# Minibinder variants against a CDGSH iron-binding domain

The target is an iron-binding zinc finger CDGSH type domain-containing protein, possibly one domain of it.

Target sequence: MSKTKLTINKNGSIKIEGDFEITDSQGQVYGLEGRTALGLCRCGLSANKPFCDGSHRNGFEHEPAAFDLPPMKTK

Starting 79-residue minibinder: PSLRDIMVEVAREYERTEGRKSALELLKERGIKPDFKNTVIIDSYMKAMFIDEDVEDGNLSVSQAVDRLEDIVRELEQQ

The predicted pose of the binder on its target:
Amino acid sequence: MSKTKLTINKNGSIKIEGDFEITDSQGQVYGLEGRTALGLCRCGLSANKPFCDGSHRNGFEHEPAAFDLPPMKTK
Amino acid sequence: PSLRDIMVEVAREYERTEGRKSALELLKERGIKPDFKNTVIIDSYMKAMFIDEDVEDGNLSVSQAVDRLEDIVRELEQQ
């Protein structure tokens, strides 16, 4: 399977694995150079955003637990 | 001192302290920064970061983390 998987790590990154493309807000593609696993920043502290650089260890705390979003409006 | 030599030291200290300091902290103490312009450094750094996260999530034991750090060493030896 080539499904893209995102894992939300305790106190840490979003790990993205699989077949994916990352673009900035202007549609420019980040060069991944064949990498199929990366850490993305969710703490806001990385000096290399959007990529995680371990800065979350400077006090970022979050224990993720999956939940369901509310149903979409179809009306 | 090469990145391979530094990673050997990191794995040994990580094992000795049973993971009291994270692999990334041990790398930082030895002058390794997440240099996104250096392929070898950033790939090894990311792997160490994932190891630390898996331990913190409870998905990897300290002994398994040591094995994974030693895998990084072996990968660096193959370059």

The site on the target spans strand residues (Asn9, Gly12, Ser13, Lys15, Ala37 to Gly39), loop residues (Lys10, Asn11, Arg35, Asn48, Phe51 to Gly54) and helical His56 and Arg57. The binder initially meets it through its third helix and the preceding loop.

All structures and binding changes here are computed from predicted interfaces, not measured. Each variant is compared with its parent, the best design so far.

## 1. Position 36

Glutamine goes in place of binder Phe36, a loop residue resting against target Asn48, Phe51 and Asp53. This is predicted to impair binding severely. No reliable pose emerges, suggesting that a flexible amide cannot replace the ring's packing.

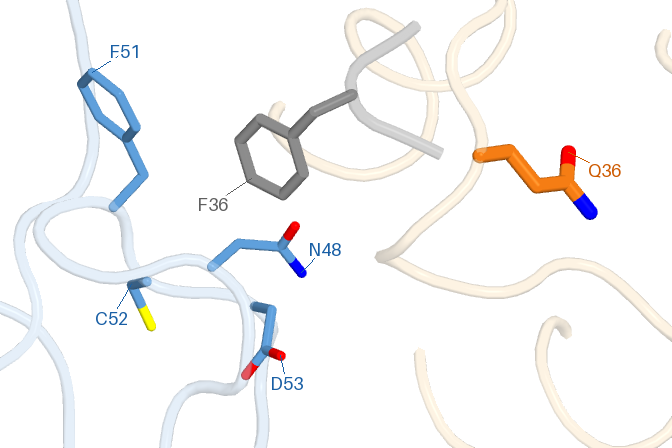
Glutamine (orange) in place of Phe36 (gray), overlaid on the parent's pose, with target Asn48, Phe51 and Asp53 in blue. Each close-up shows one of several predicted models, with close polar atoms joined by dashes; the discussion ignores those that don't recur across predictions.

## 2. Positions 36 and 50

The binder takes tyrosine in place of Phe36, beside target Phe51, and tryptophan in place of Phe50, which covers target Lys15 and Ala37 to Gly39 from helix 3. The pair is predicted to impair binding. Placement is uncertain, and either enlarged side chain could be responsible.

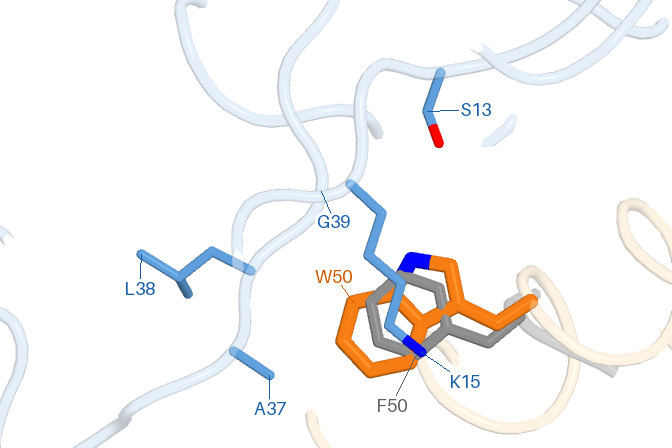
Tryptophan in place of Phe50, near target Lys15 and Ala37 to Gly39.

## 3. Positions 56 and 62

This variant has aspartate in place of Glu56, which hydrogen-bonds to target Asn11 from helix 3, and isoleucine in place of Val62, a helix 4 residue without lasting target contact. Predicted binding is essentially unchanged, so the parent stays. Asp56 forms a salt bridge with target Arg57 and binder Asp57 gains packing against target Lys10, perhaps offsetting the lost bond.

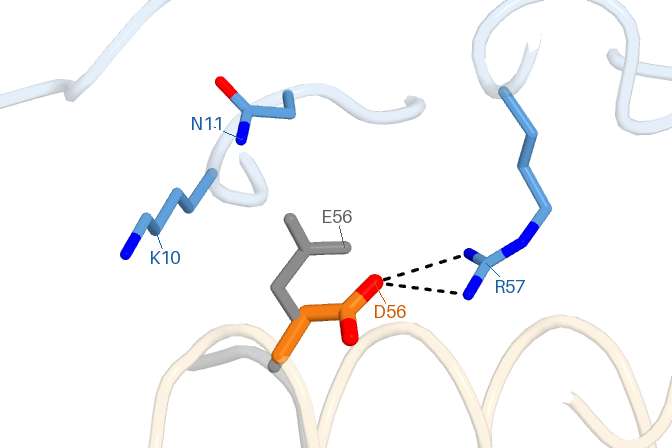
Aspartate in place of Glu56, with target Lys10, Asn11 and Arg57.

## 4. Positions 24 and 56

Lysine in place of binder Leu24, which grazes target Gly54 and Arg57 from helix 2, accompanies arginine in place of Glu56, the partner of target Asn11. Together they are predicted to impair binding greatly, leaving no dependable pose. Added positive charge near target Arg57 and Lys10 is a plausible cause.

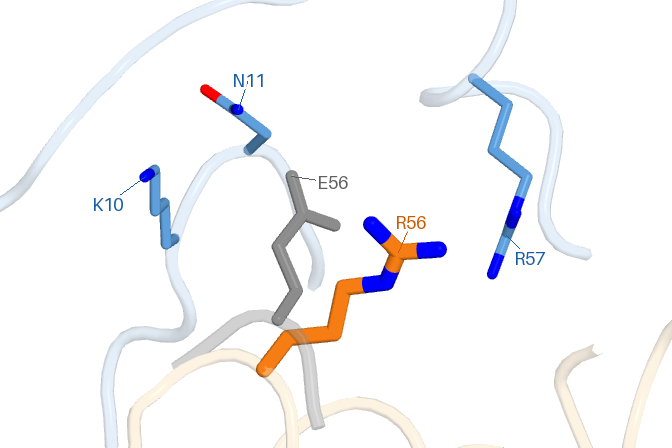
Arginine in place of Glu56, with target Lys10, Asn11 and Arg57.

## 5. Position 50

Tryptophan in place of binder Phe50, over the target's strands, now comes alone. It is predicted to leave binding about the same and is not kept. The indole retains target Lys15, Ala37 and Leu38 but loses Gly39, while binder Glu53 gains a hydrogen bond to target His56. This tolerance points to Tyr36 as the likely liability in variant 2.

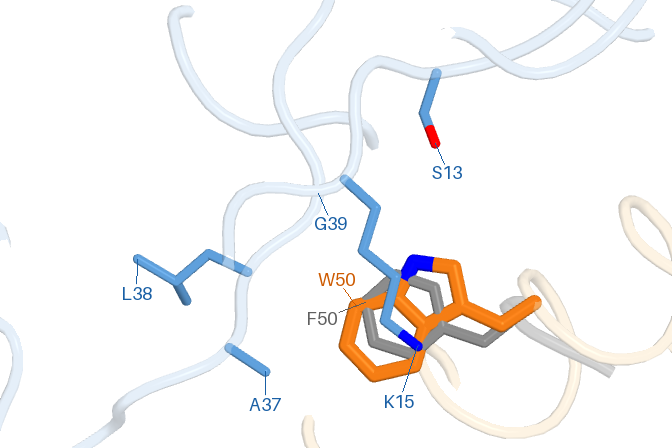
Tryptophan in place of Phe50, beside target Ser13, Lys15 and Ala37 to Gly39.

## 6. Positions 25 and 56

The binder receives aspartate in place of Glu25, a helix 2 residue with no stable target contact, and asparagine in place of Glu56, which bonds to target Asn11. The combination is predicted to improve binding and becomes the parent. Asp25 forms a salt bridge with target Arg57, and Asn56 hydrogen-bonds to the backbone of target Lys10. Either could account for the gain.

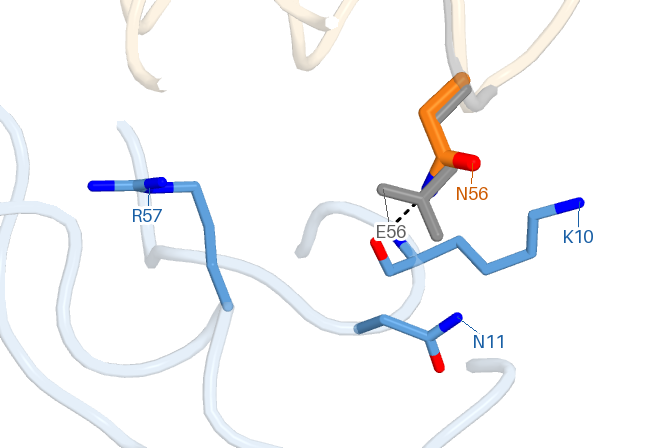
Asparagine in place of Glu56, with target Lys10, Asn11 and Arg57.

## 7. Positions 42 and 56

Helix 3 gets tryptophan in place of Ile42, which brushes target Arg35, and tyrosine in place of Asn56, which holds the target's Lys10 backbone. Binding is predicted to be sharply impaired. The complex is poorly defined, possibly because one or both bulky rings fit badly.

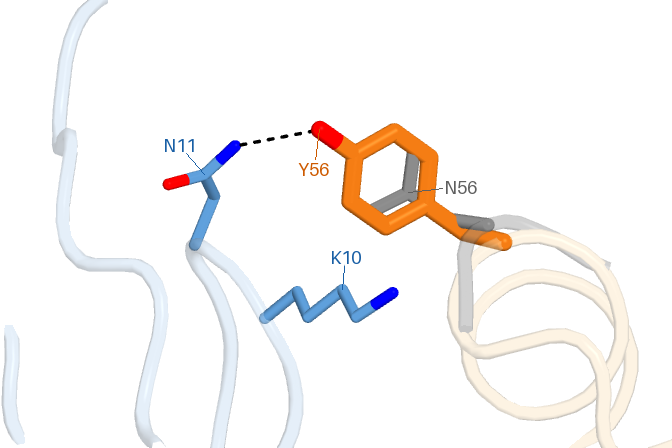
Tyrosine in place of Asn56, near target Lys10 and Asn11.

## 8. Positions 50 and 53

Glutamine goes in place of binder Phe50, over the target's strands, and leucine in place of Glu53, which hydrogen-bonds to target Asn9 and Ser13 from helix 3. These mutations are predicted to impair binding heavily. No convincing pose remains, probably reflecting lost aromatic packing, lost hydrogen bonds or both.

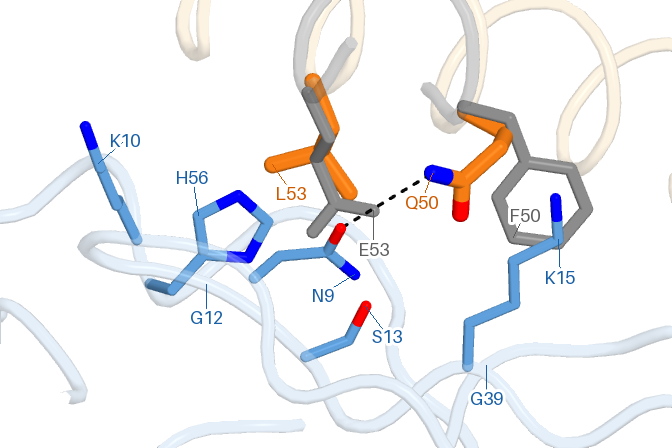
Glutamine in place of Phe50 and leucine in place of Glu53, with target Asn9, Ser13 and Lys15.

## 9. Positions 36 and 73

This variant puts leucine in place of Phe36, which lies against target Asn48, Phe51 and Asp53, and isoleucine in place of Val73, off the interface in helix 4. It is predicted to impair binding. Leu36 keeps only target Asn48, although binder Thr39 gains a hydrogen bond to target Arg35. Reduced packing seems the likelier cause, but neither mutation is isolated.

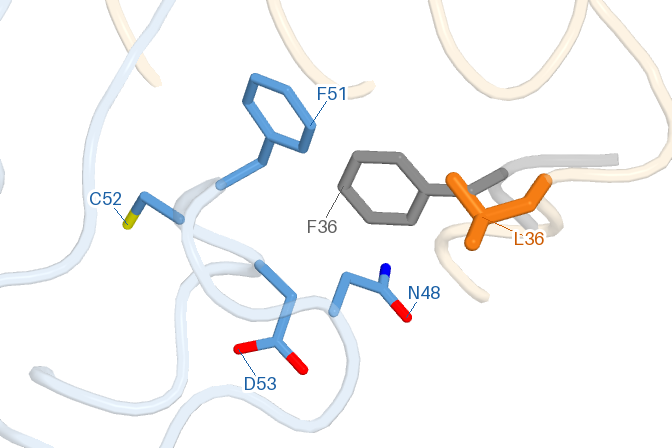
Leucine in place of Phe36, with target Asn48, Phe51 and Asp53.

## 10. Positions 36 and 49

Leucine in place of binder Phe36, beside target Phe51, now joins histidine in place of Met49, which contacts target Cys52 and His56 from helix 3. The predicted impairment is severe, and the pose is unresolved. Comparison with variant 9 suggests that a rigid, polar imidazole substitutes poorly for methionine.

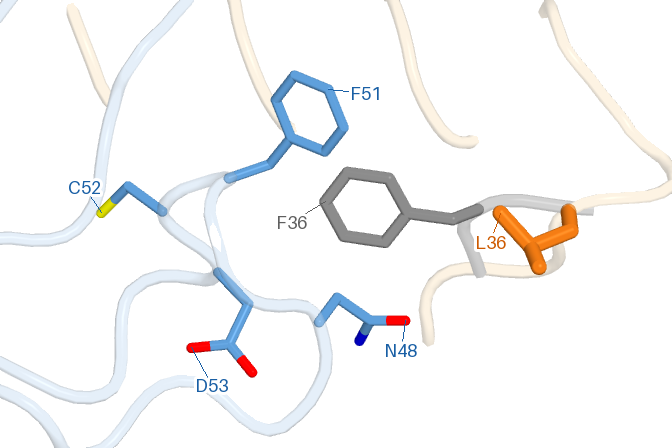
Leucine in place of Phe36, overlaid on the parent's pose beside target Asn48 and Phe51 to Asp53.

## 11. Positions 34 and 43

The binder has lysine in place of loop residue Pro34, which leans on target Asp53, and glycine in place of Asp43, the salt-bridge partner of target Arg35. This is predicted to impair binding greatly. No trustworthy pose results; losing the charge pair or loosening the loop or helix 3 could explain it.

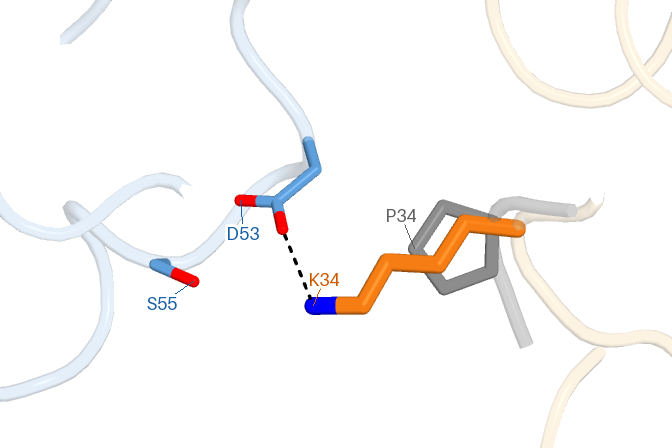
Lysine in place of Pro34, near target Asp53 and Ser55.

## 12. Positions 45 and 57

Helix 3 takes methionine in place of Tyr45, which packs against target Asp53 and bonds to its backbone, and threonine in place of Asp57, which touches target Asn9 and bonds to the Lys10 backbone. The pair is predicted to impair binding strongly. The binder cannot be placed reliably, perhaps because hydrogen bonds to the target's backbone are lost.

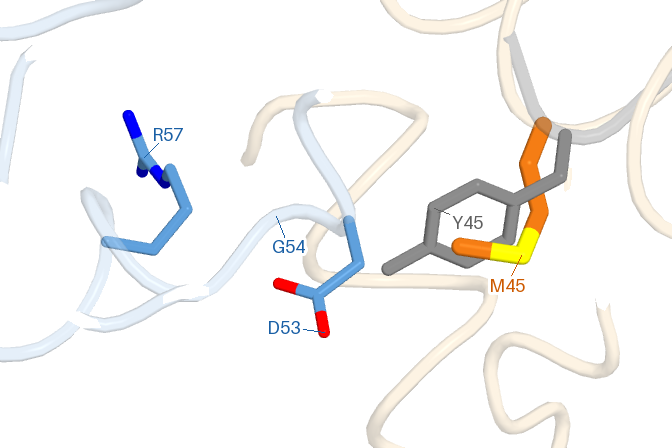
Methionine in place of Tyr45, with target Asp53, Gly54 and Arg57.

## 13. Position 28

Aspartate goes in place of binder Lys28, a helix 2 residue without persistent target contact. The mutation is predicted to improve binding greatly and is carried forward. Asp28 only grazes target Arg57, while binder Tyr45 leaves target Asp53 to hydrogen-bond with that arginine. Reversing the charge probably turns repulsion of Arg57 into attraction, which needs no close contact.

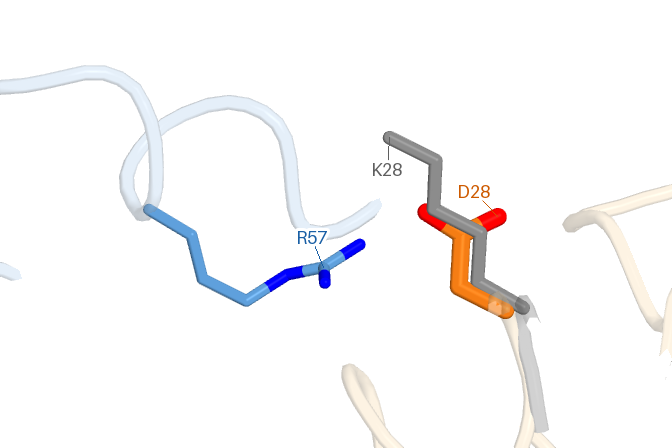
Aspartate in place of Lys28, near target Arg57.

## 14. Positions 49 and 53

Phenylalanine in place of binder Met49, which meets target Cys52 and His56, comes with tyrosine in place of Glu53, the partner of target Asn9 and Ser13. Binding is predicted to be severely impaired. There is no settled pose; the rings may crowd the interface or disrupt its hydrogen bonds.

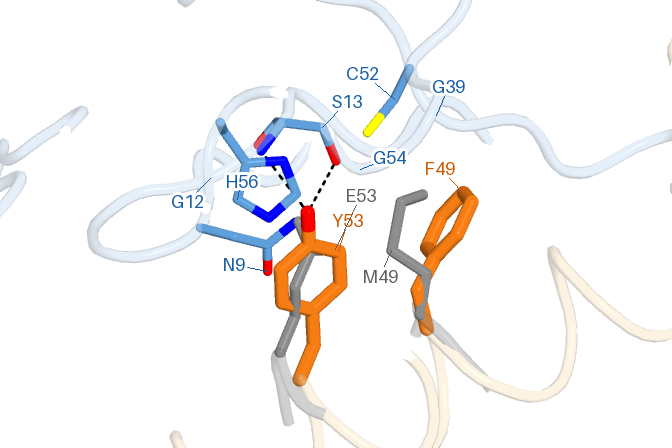
Phenylalanine in place of Met49 and tyrosine in place of Glu53, with target Asn9, Ser13, Cys52 and His56.

## 15. Position 57

This variant has tyrosine in place of Asp57, which engages target Asn9 and the Lys10 backbone. It is predicted to impair binding sharply. Tyr57 finds no lasting partner, binder Asn56 loses its bond to target Lys10, and binder Glu53 loses packing against target Ser13. The aspartate apparently helps seat this whole end of helix 3.

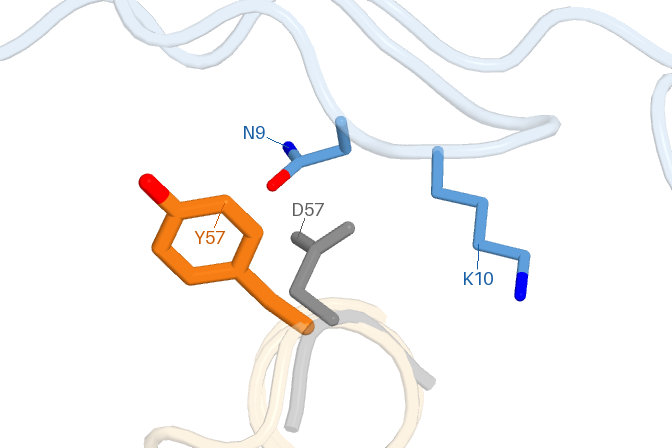
Tyrosine in place of Asp57, near target Asn9 and Lys10.

## 16. Positions 39 and 45

Helix 3 receives serine in place of Thr39, which skims target Arg35, and arginine in place of Tyr45, now bonded to target Arg57. The variant is predicted to improve binding and becomes the parent. Ser39 still skims Arg35, while Arg45 hydrogen-bonds to the backbone of target Asp53 but sits near the like-charged Arg57. These mixed contacts do not clearly explain the gain.

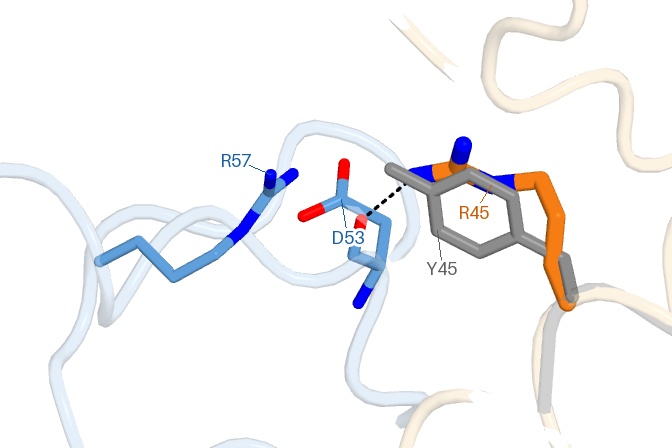
Arginine in place of Tyr45, with target Asp53 and Arg57.

## 17. Position 56

Tyrosine in place of binder Asn56, which bonds to the target's Lys10 backbone, comes alone here. It is predicted to impair binding greatly, so the parent stays. Tyr56 lies against target Lys10 and Asn11 and hydrogen-bonds to the latter, but the backbone bond disappears and binder Asp57 loses packing against target Asn9. The ring may displace its neighbor.

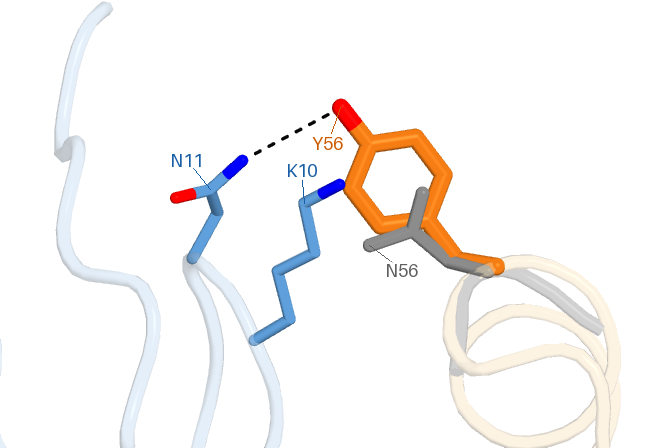
Tyrosine in place of Asn56, beside target Lys10 and Asn11.

## The resulting design

Variant 16 is the best overall, predicted to bind far better than the start. It carries Asp25, Asp28, Ser39, Arg45 and Asn56, and in its model both Asp25 and Asp28 form salt bridges with target Arg57.

Final sequence: PSLRDIMVEVAREYERTEGRKSALDLLDERGIKPDFKNSVIIDSRMKAMFIDEDVNDGNLSVSQAVDRLEDIVRELEQQ

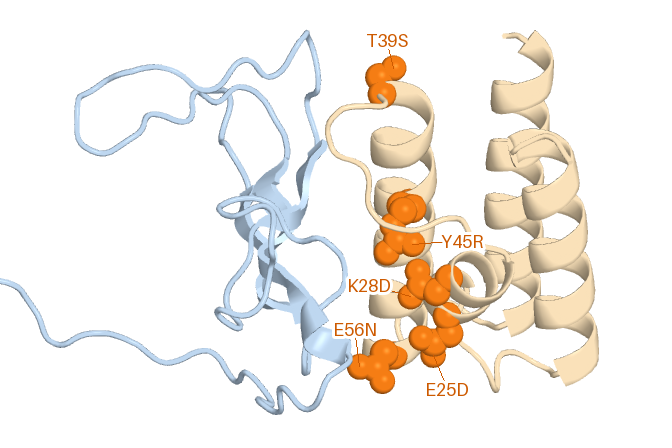
The final complex, with the target pale blue, the binder pale orange and side chains differing from the start as orange spheres.

## What this target wants

The predictions favor acidic side chains on binder helix 2 facing target Arg57, most clearly at position 28 and possibly at 25. For packing, they favor binder Phe36 against target Asn48, Phe51 and Asp53, phenylalanine or tryptophan at 50 over the strands, and probably flexible Met49 against target Cys52 and His56.

Near target Asn9 to Ser13, they favor the hydrogen-bonding binder residues Asn56 and Asp57. Binder Glu53 there, Asp43 opposite target Arg35, and Pro34 and Arg45 beside target Asp53 also appear useful, though only paired mutations support them.

The predictions argue against tyrosine at binder positions 56 or 57, against replacing Phe36, and against adding positive charge at 24 and 56 together.